# Fitting a minibinder to a lipoyl-binding domain

How can a small helical protein grip a surface that mixes oily and charged side chains? The site on this target, a lipoyl-binding domain-containing protein from Lactobacillales, is mostly β-strand, with valine and isoleucine lying among glutamates and lysines. A binder must cover the nonpolar groups without stranding the charges away from water.

Target sequence: MIKEVLFPKLSAKTNDGVIVKWNKKVGQEVELDEVLYEVETEKTIIEVESPLAGVLKEIKAEEGDTVKVDQVIAEMEVD

Starting binder, 78 residues: PSEEGLYELVDGIVEKAMSVKRKNPQMREKALIIFIDGQLEKLAEEYPEEVTPGKFEELRAYMYDLFEERMEEYAREQ

Predicted structure:
């Protein structure tokens, strides 16, 4: 089953961020709560943990891209 | 790629980091360094025979020097 990974709301005042680094590669297994990517938002770098356990199937937002809350940024294959 | 080709590629990485900074003036230098390091890691994975560990460190030092120069230029334009 393919599930979309959405960019979450990280604070009440911030609706966007810049993807700085993906810590997982397409094809790699990802555990629940494992760091999936790092994002720069309003004066801080946040390590965003995966909400799903599965295999990273596609990265849709590249490093350097600005992303908005609820934007689909990746797809994962879950059991 | 040749050694010249590798330097052209890492020049491009630094220019991309500066493009990101211009689009996002609030980004801190540390975030751009993380971006640069990540892009170099990808390059090393793509060309593992050309980007040996020693070459990796050489390229990283070069990129940091270039990035610092570009950030100083950026600051003067503000």
């Amino acid at each position: 089953m393919i599930k979309e990974v959405l960019f979450p709301k990280l604070s009440a005042k911030t609706n966007d961020g810049v993807i700085v680094k993906w810590n997982k590669k397409v094809g790699q297994e990802v555990e629940l709560d494992e760091v999936l990517y790092e994002v720069e938002t309003e004066k801080t770098i946040i390590e965003v943990e995966s909400p799903l356990a599965g295999v990273l199937k596609e990265i849709k937002a590249e490093e350097g891209d600005t992303v908005k809350v609820d934007q689909v940024i990746a797809e994962m294959e879950v059991d | 790629p040749s050694e010249e080709g590798l330097y052209e590629l890492v020049d491009g990485i630094v220019e991309k980091a500066m493009s990101v900074k211009r689009k996002n003036p609030q980004m801190r230098e540390k975030a751009l360094i993380i971006f640069i390091d990540g892009q170099l890691e990808k390059l090393a994975e793509e060309y593992p025979e050309e980007v040996t560990p020693g070459k990796f460190e050489e390229l990283r030092a070069y990129m940091y020097d270039l990035f610092e120069e570009r950030m100083e230029e950026y600051a003067r334009e503000q």

Every structure and binding outcome here is computed, and none is measured. All replacements are in the binder, and each mutant is built on and compared with the incumbent, the best design so far.

## Mutant 1

Q: Binder V20 rests against target G64, R28 forms a salt bridge and a backbone hydrogen bond with target E40, and E41 pairs with target K21. Do V20→A, R28→Y and E41→D together affect predicted binding at all?

A: Yes, they weaken it, and no reliable bound structure emerges. Shortening two contacting side chains and removing a charge could each contribute.

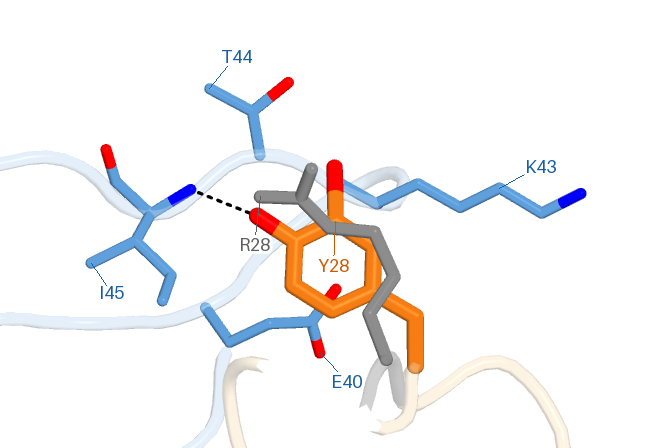
R28→Y near target E40, K43 and I45, with the old side chain gray, the new one orange and target residues blue. In every panel, a dashed line is a polar contact in that particular model; the text counts only contacts that most of the models share.

## Mutant 2

Q: N24, in the binder's loop between helices 1 and 2, touches target V18. Does N24→D weaken the modelled interaction?

A: Yes, and the binder's placement becomes uncertain. Aspartate nearly matches asparagine in shape, so the likely cost is a negative charge beside a nonpolar valine.

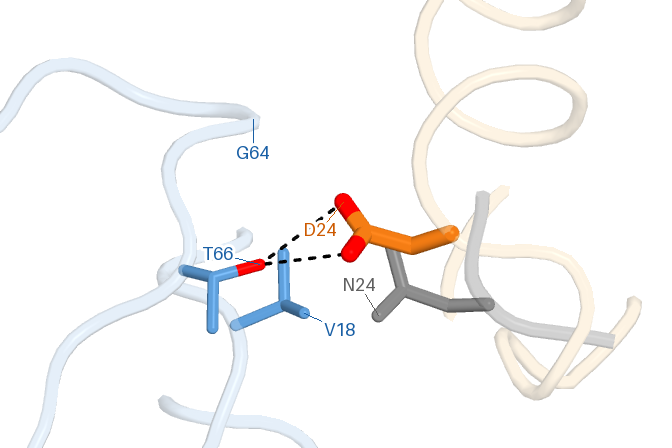
N24→D beside target V18, G64 and T66.

## Mutant 3

Q: M18 (helix 1) and P53 (helix 3) make no lasting target contact, while N24 touches target V18. True or false: with M18→I, N24→P and P53→R, predicted binding stays about equal?

A: False; it is worse, with no dependable pose. Proline may distort the loop, though the other replacements could disturb the binder's fold.

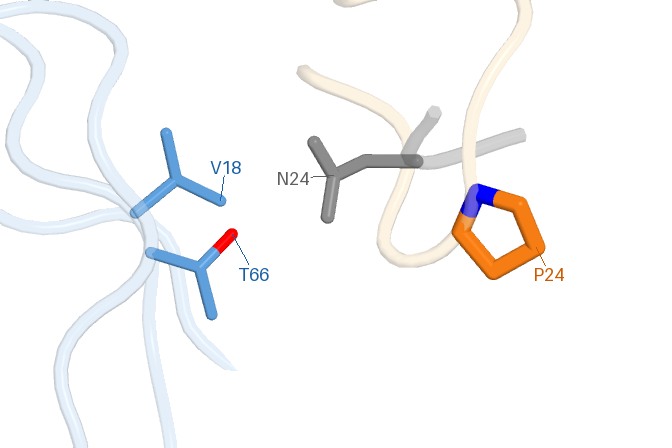
N24→P near target V18 and T66, with the mutant overlaid on the incumbent's pose.

## Mutant 4

Q: Binder V20 meets target G64, and A31, in helix 2, sits against target E40 and I45. Do V20→R and A31→W tend to improve or spoil predicted binding?

A: They spoil it badly, leaving no trustworthy complex. Both put large side chains where small ones lie against the target, so crowding is plausible at either position.

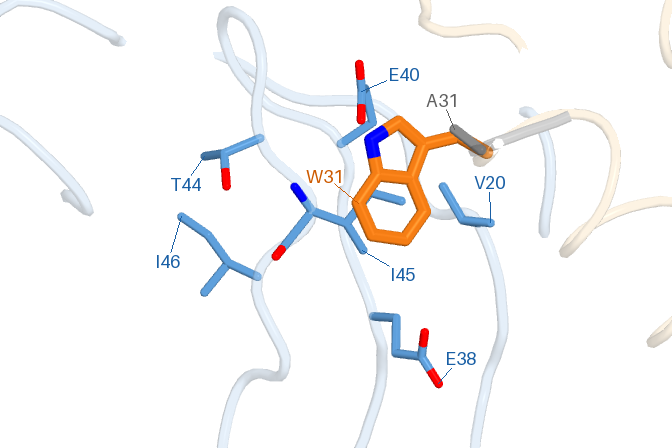
A31→W among target V20, E38, E40 and I45, with the mutant overlaid on the incumbent's pose.

## Mutant 5

Q: Along helix 2, K30 touches target I45, I34 touches target V20, K21 and I45, and F35 touches target E63. Do K30→R, I34→M and F35→L make any difference to computed binding?

A: Yes, they weaken it, and the docking is unresolved. Each roughly preserves chemical character, which suggests that shape matters somewhere along this face.

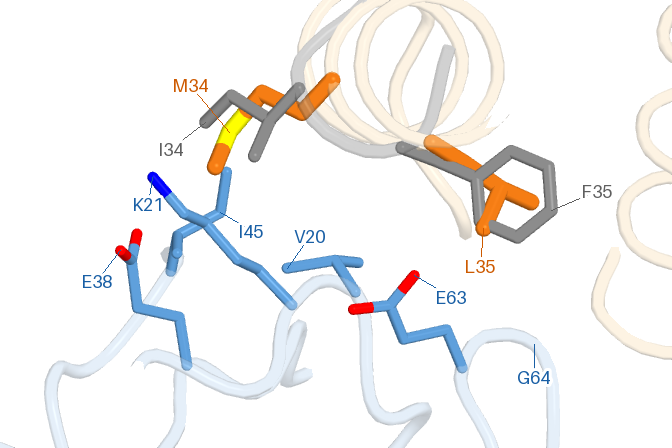
I34→M and F35→L facing target V20, K21, I45 and E63.

## Mutant 6

Q: N24 contacts target V18, R28 bonds with target E40, and F35 lies against target E63. Do N24→L, R28→S and F35→I weaken the predicted interaction?

A: No, it is essentially unaffected, and the incumbent stays. L24 still touches target V18, and I35 shifts to target V20. S28 keeps the backbone bond to target E40 and trades the salt bridge for a hydrogen bond, suggesting that a hydroxyl can serve here. Elsewhere, binder M27, A31 and Q39 lose contacts with target E40, I45 and E63, respectively, so gains and losses may cancel.

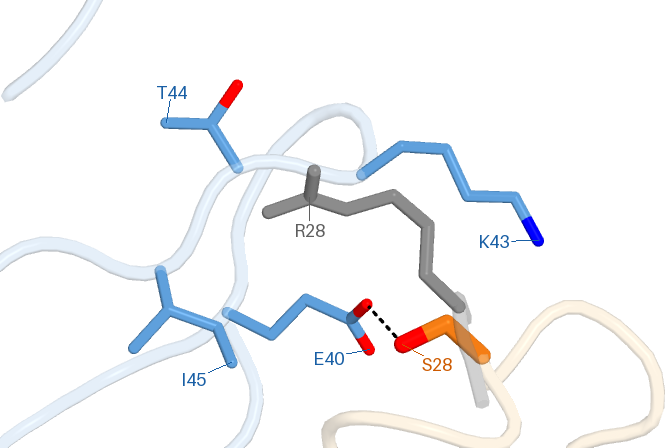
R28→S near target E40, K43 and I45.

## Mutant 7

Q: Loop residue Q26 grazes target E40, F35 touches target E63, and E45 pairs with target K25. True or false: the Q26→E, F35→Y, E45→K mutant is expected to bind about as well as the incumbent?

A: False; it is predicted to bind worse, with no settled pose. E26 and K45 may each face a like charge, and tyrosine adds a hydroxyl to accommodate, but their effects cannot be separated.

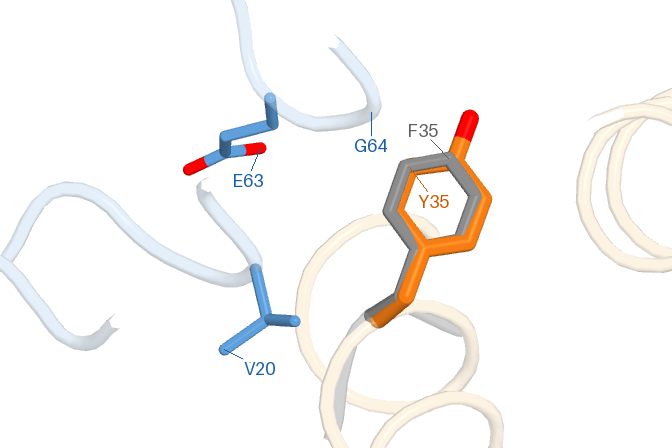
F35→Y beside target V20, E63 and G64.

## Mutant 8

Q: Binder E41 and E45 form salt bridges with target K21 and K25. Would E41→Q with E45→W help or harm modelled binding?

A: They harm it, and no convincing arrangement is found. Removing both acids near these lysines may be costly, as may the bulk of tryptophan.

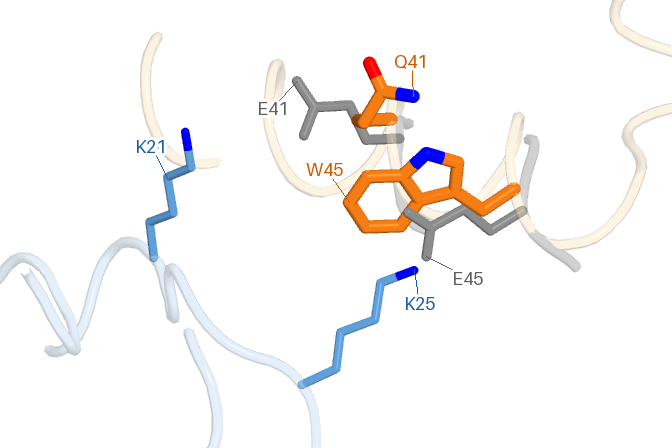
E41→Q and E45→W opposite target K21 and K25.

## Mutant 9

Q: G38, in helix 2, has no consistent target contact. Does G38→R do anything to predicted binding?

A: Not really, so it is not kept. R38 lies against target K21 and E63 and forms a salt bridge with the latter, while R28 gains a hydrogen bond to the backbone of target K43. Binder E41 loses its bridge to target K21, however, perhaps offsetting these gains.

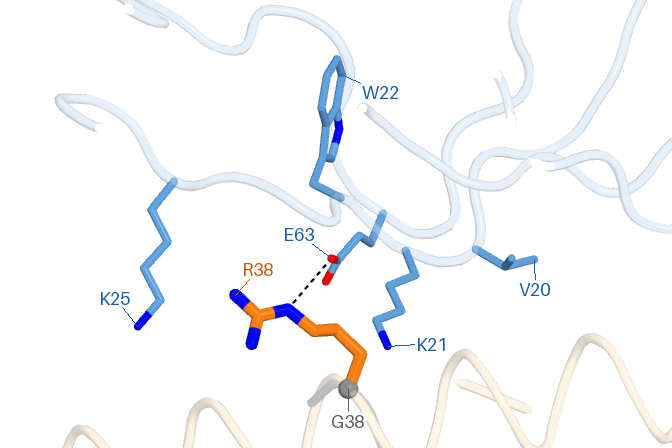
G38→R near target K21, W22 and E63.

## Mutant 10

Q: R28 bonds with target E40, G38 has no regular partner, and E45 pairs with target K25. Do R28→T, G38→R and E45→D weaken the computed interaction?

A: No, it tightens greatly, and this mutant becomes the incumbent. T28 keeps the backbone bond to target E40, adds another hydrogen bond to it, and nestles against target E40 and K43. R38 again meets target K21 and bridges to target E63. D45 has no lasting partner, and binder M27 and E41 lose their contacts with target E40 and K21, respectively.

Threonine's hydroxyl and methyl plausibly offer bonding and close fit together. Since G38→R alone is neutral, the gain seems to need at least one of the other replacements, but neither is isolated.

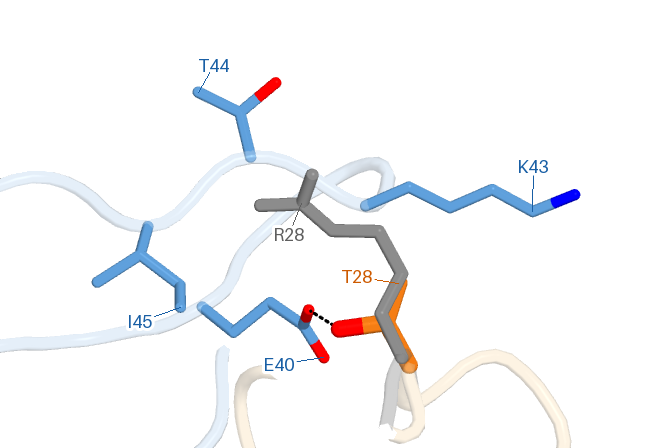
R28→T beside target E40, K43 and I45.

## Mutant 11

Q: I36, in helix 2, makes no persistent target contact. True or false: I36→T leaves predicted binding about the same?

A: False; it improves, and T36 is carried forward. Threonine makes no steady contact either, so the contacts do not explain the gain.

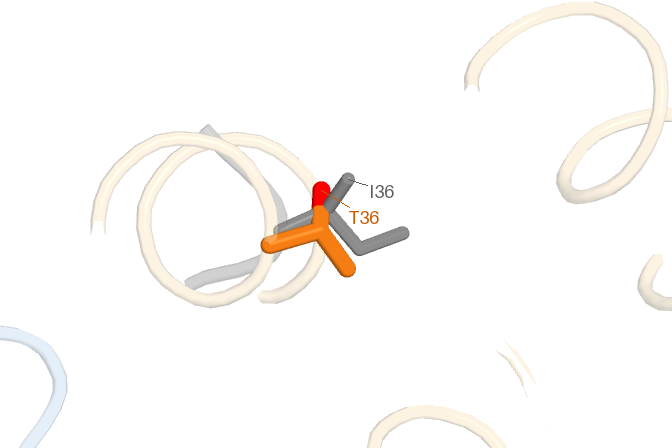
I36→T, with no target residue close enough to draw.

## Mutant 12

Q: Binder V20 touches target G64, N24 touches target V18 and now hydrogen-bonds to target T66, and Q39 hydrogen-bonds to target E63. Do V20→T, N24→P and Q39→K tend to improve or spoil expected binding?

A: They spoil it severely, and the binder finds no clear placement. Proline cannot reproduce asparagine's side-chain hydrogen bonding, and threonine makes a nonpolar contact more polar. Either could matter, as could losing the amide of Q39.

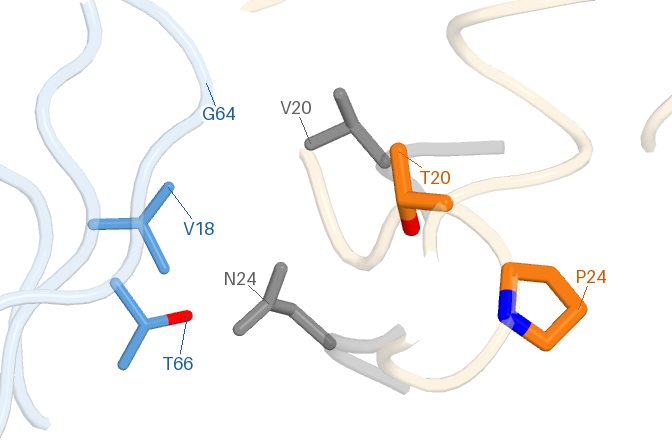
N24→P and V20→T near target V18, G64 and T66, with the mutant overlaid on the incumbent's pose.

## Mutant 13

Q: I34 lies against target V20 and K21, while R38 touches target K21 and bridges to target E63. Do I34→K and R38→W change predicted binding?

A: Yes, they strengthen it, and both enter the incumbent. K34 still touches target V20 and gains a salt bridge with target E38. W38 rests on target K21 and hydrogen-bonds to target E63. Each seems suited to a mixed surface: lysine has an oily stem and charged tip, and tryptophan a broad ring with a hydrogen-bond donor. Their separate contributions are unknown.

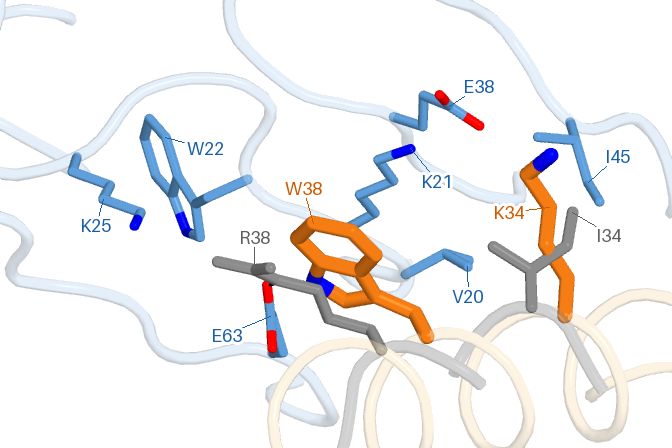
I34→K and R38→W among target V20, K21, E38 and E63.

## Mutant 14

Q: Loop residue M27 touches target V18, and F35 covers target E63 and G64. Do M27→Y and F35→N weaken the modelled interaction?

A: Yes, sharply, and no credible pose remains. A rigid ring may fit poorly where methionine can bend, and asparagine gives up phenylalanine's broad nonpolar surface.

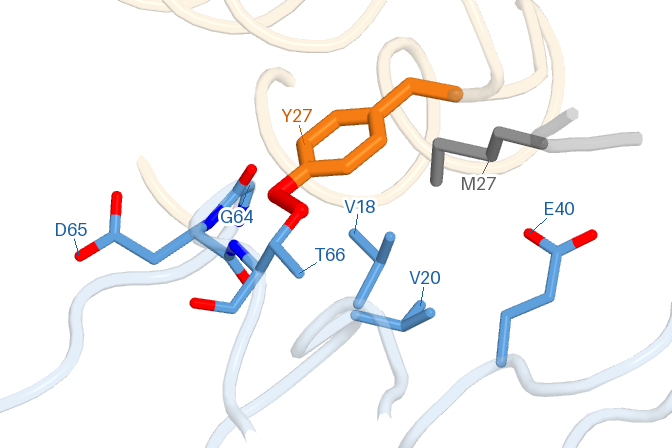
M27→Y near target V18, V20, E40 and T66.

## Mutant 15

Q: Q26 only brushes target K43, and A31 sits against target E40 and I45. True or false: the Q26→F, A31→V mutant and the incumbent have similar predicted affinity?

A: False; the mutant's is far lower. F26 and V31 keep their predecessors' partners, and M27 regains contact with target E40, but T28 loses both hydrogen bonds and its close fit with that glutamate. Valine's extra bulk may wedge the loop away, although F26 could share responsibility.

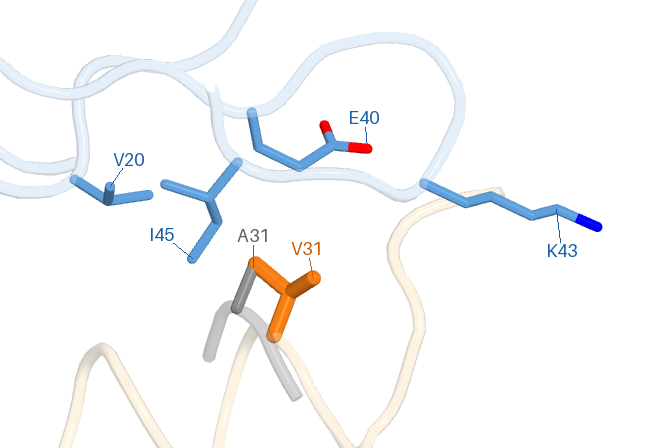
A31→V among target V20, E40, K43 and I45.

## Mutant 16

Q: M27 rests on target V18. Does M27→Y alone tend to improve or spoil computed binding?

A: It spoils it badly, again without a reliable pose. This replacement is thus enough for a large loss, so mutant 14 says little about F35→N. Tyrosine is probably too bulky or rigid here.

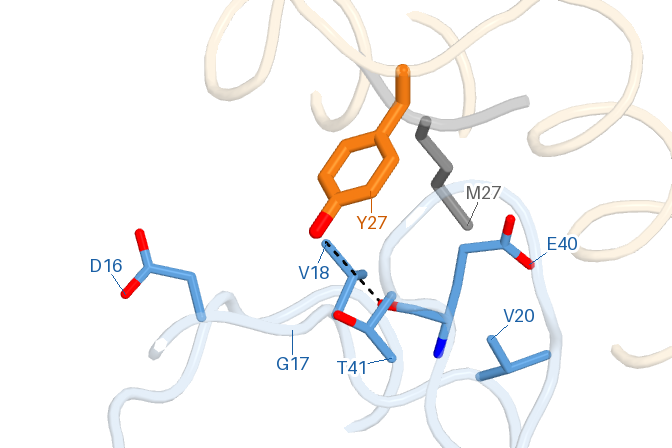
M27→Y near target G17, V18, V20 and E40.

## What the target wants

The best design is mutant 13, carrying R28→T, I34→K, I36→T, G38→W and E45→D. It is predicted to bind far better than the start, with a confidently modelled interface.

Final sequence: PSEEGLYELVDGIVEKAMSVKRKNPQMTEKALIKFTDWQLEKLADEYPEEVTPGKFEELRAYMYDLFEERMEEYAREQ

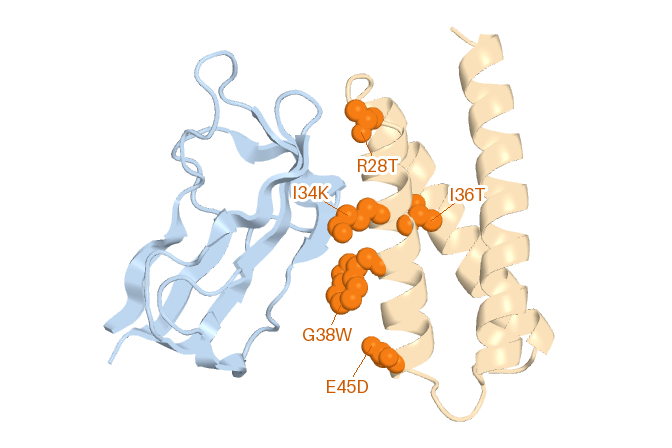
The final complex, with the target pale blue, the binder pale orange and side chains that differ from the start as orange spheres.

The predictions favor a snug loop over target V18 and E40: flexible, nonpolar M27, neutral N24 bonding to target T66, and small, hydroxyl-bearing T28 bonding to target E40. Compact A31 lies against target E40 and I45, while binder V20 and F35 provide nonpolar cover for target G64.

Along helix 2, they favor side chains that combine carbon surface with a polar group. K34 spans target V20 and E38, and W38 spans target K21 and E63, with binder Q39 and K42 also engaging that last glutamate. Threonine is preferred to isoleucine at binder position 36, for reasons unknown.

The clearest things to avoid in the binder are tyrosine at 27 and aspartate at 24, each unfavorable alone. Proline at 24, larger residues at 31 and replacements of binder V20 also look risky, though they appear only in combinations.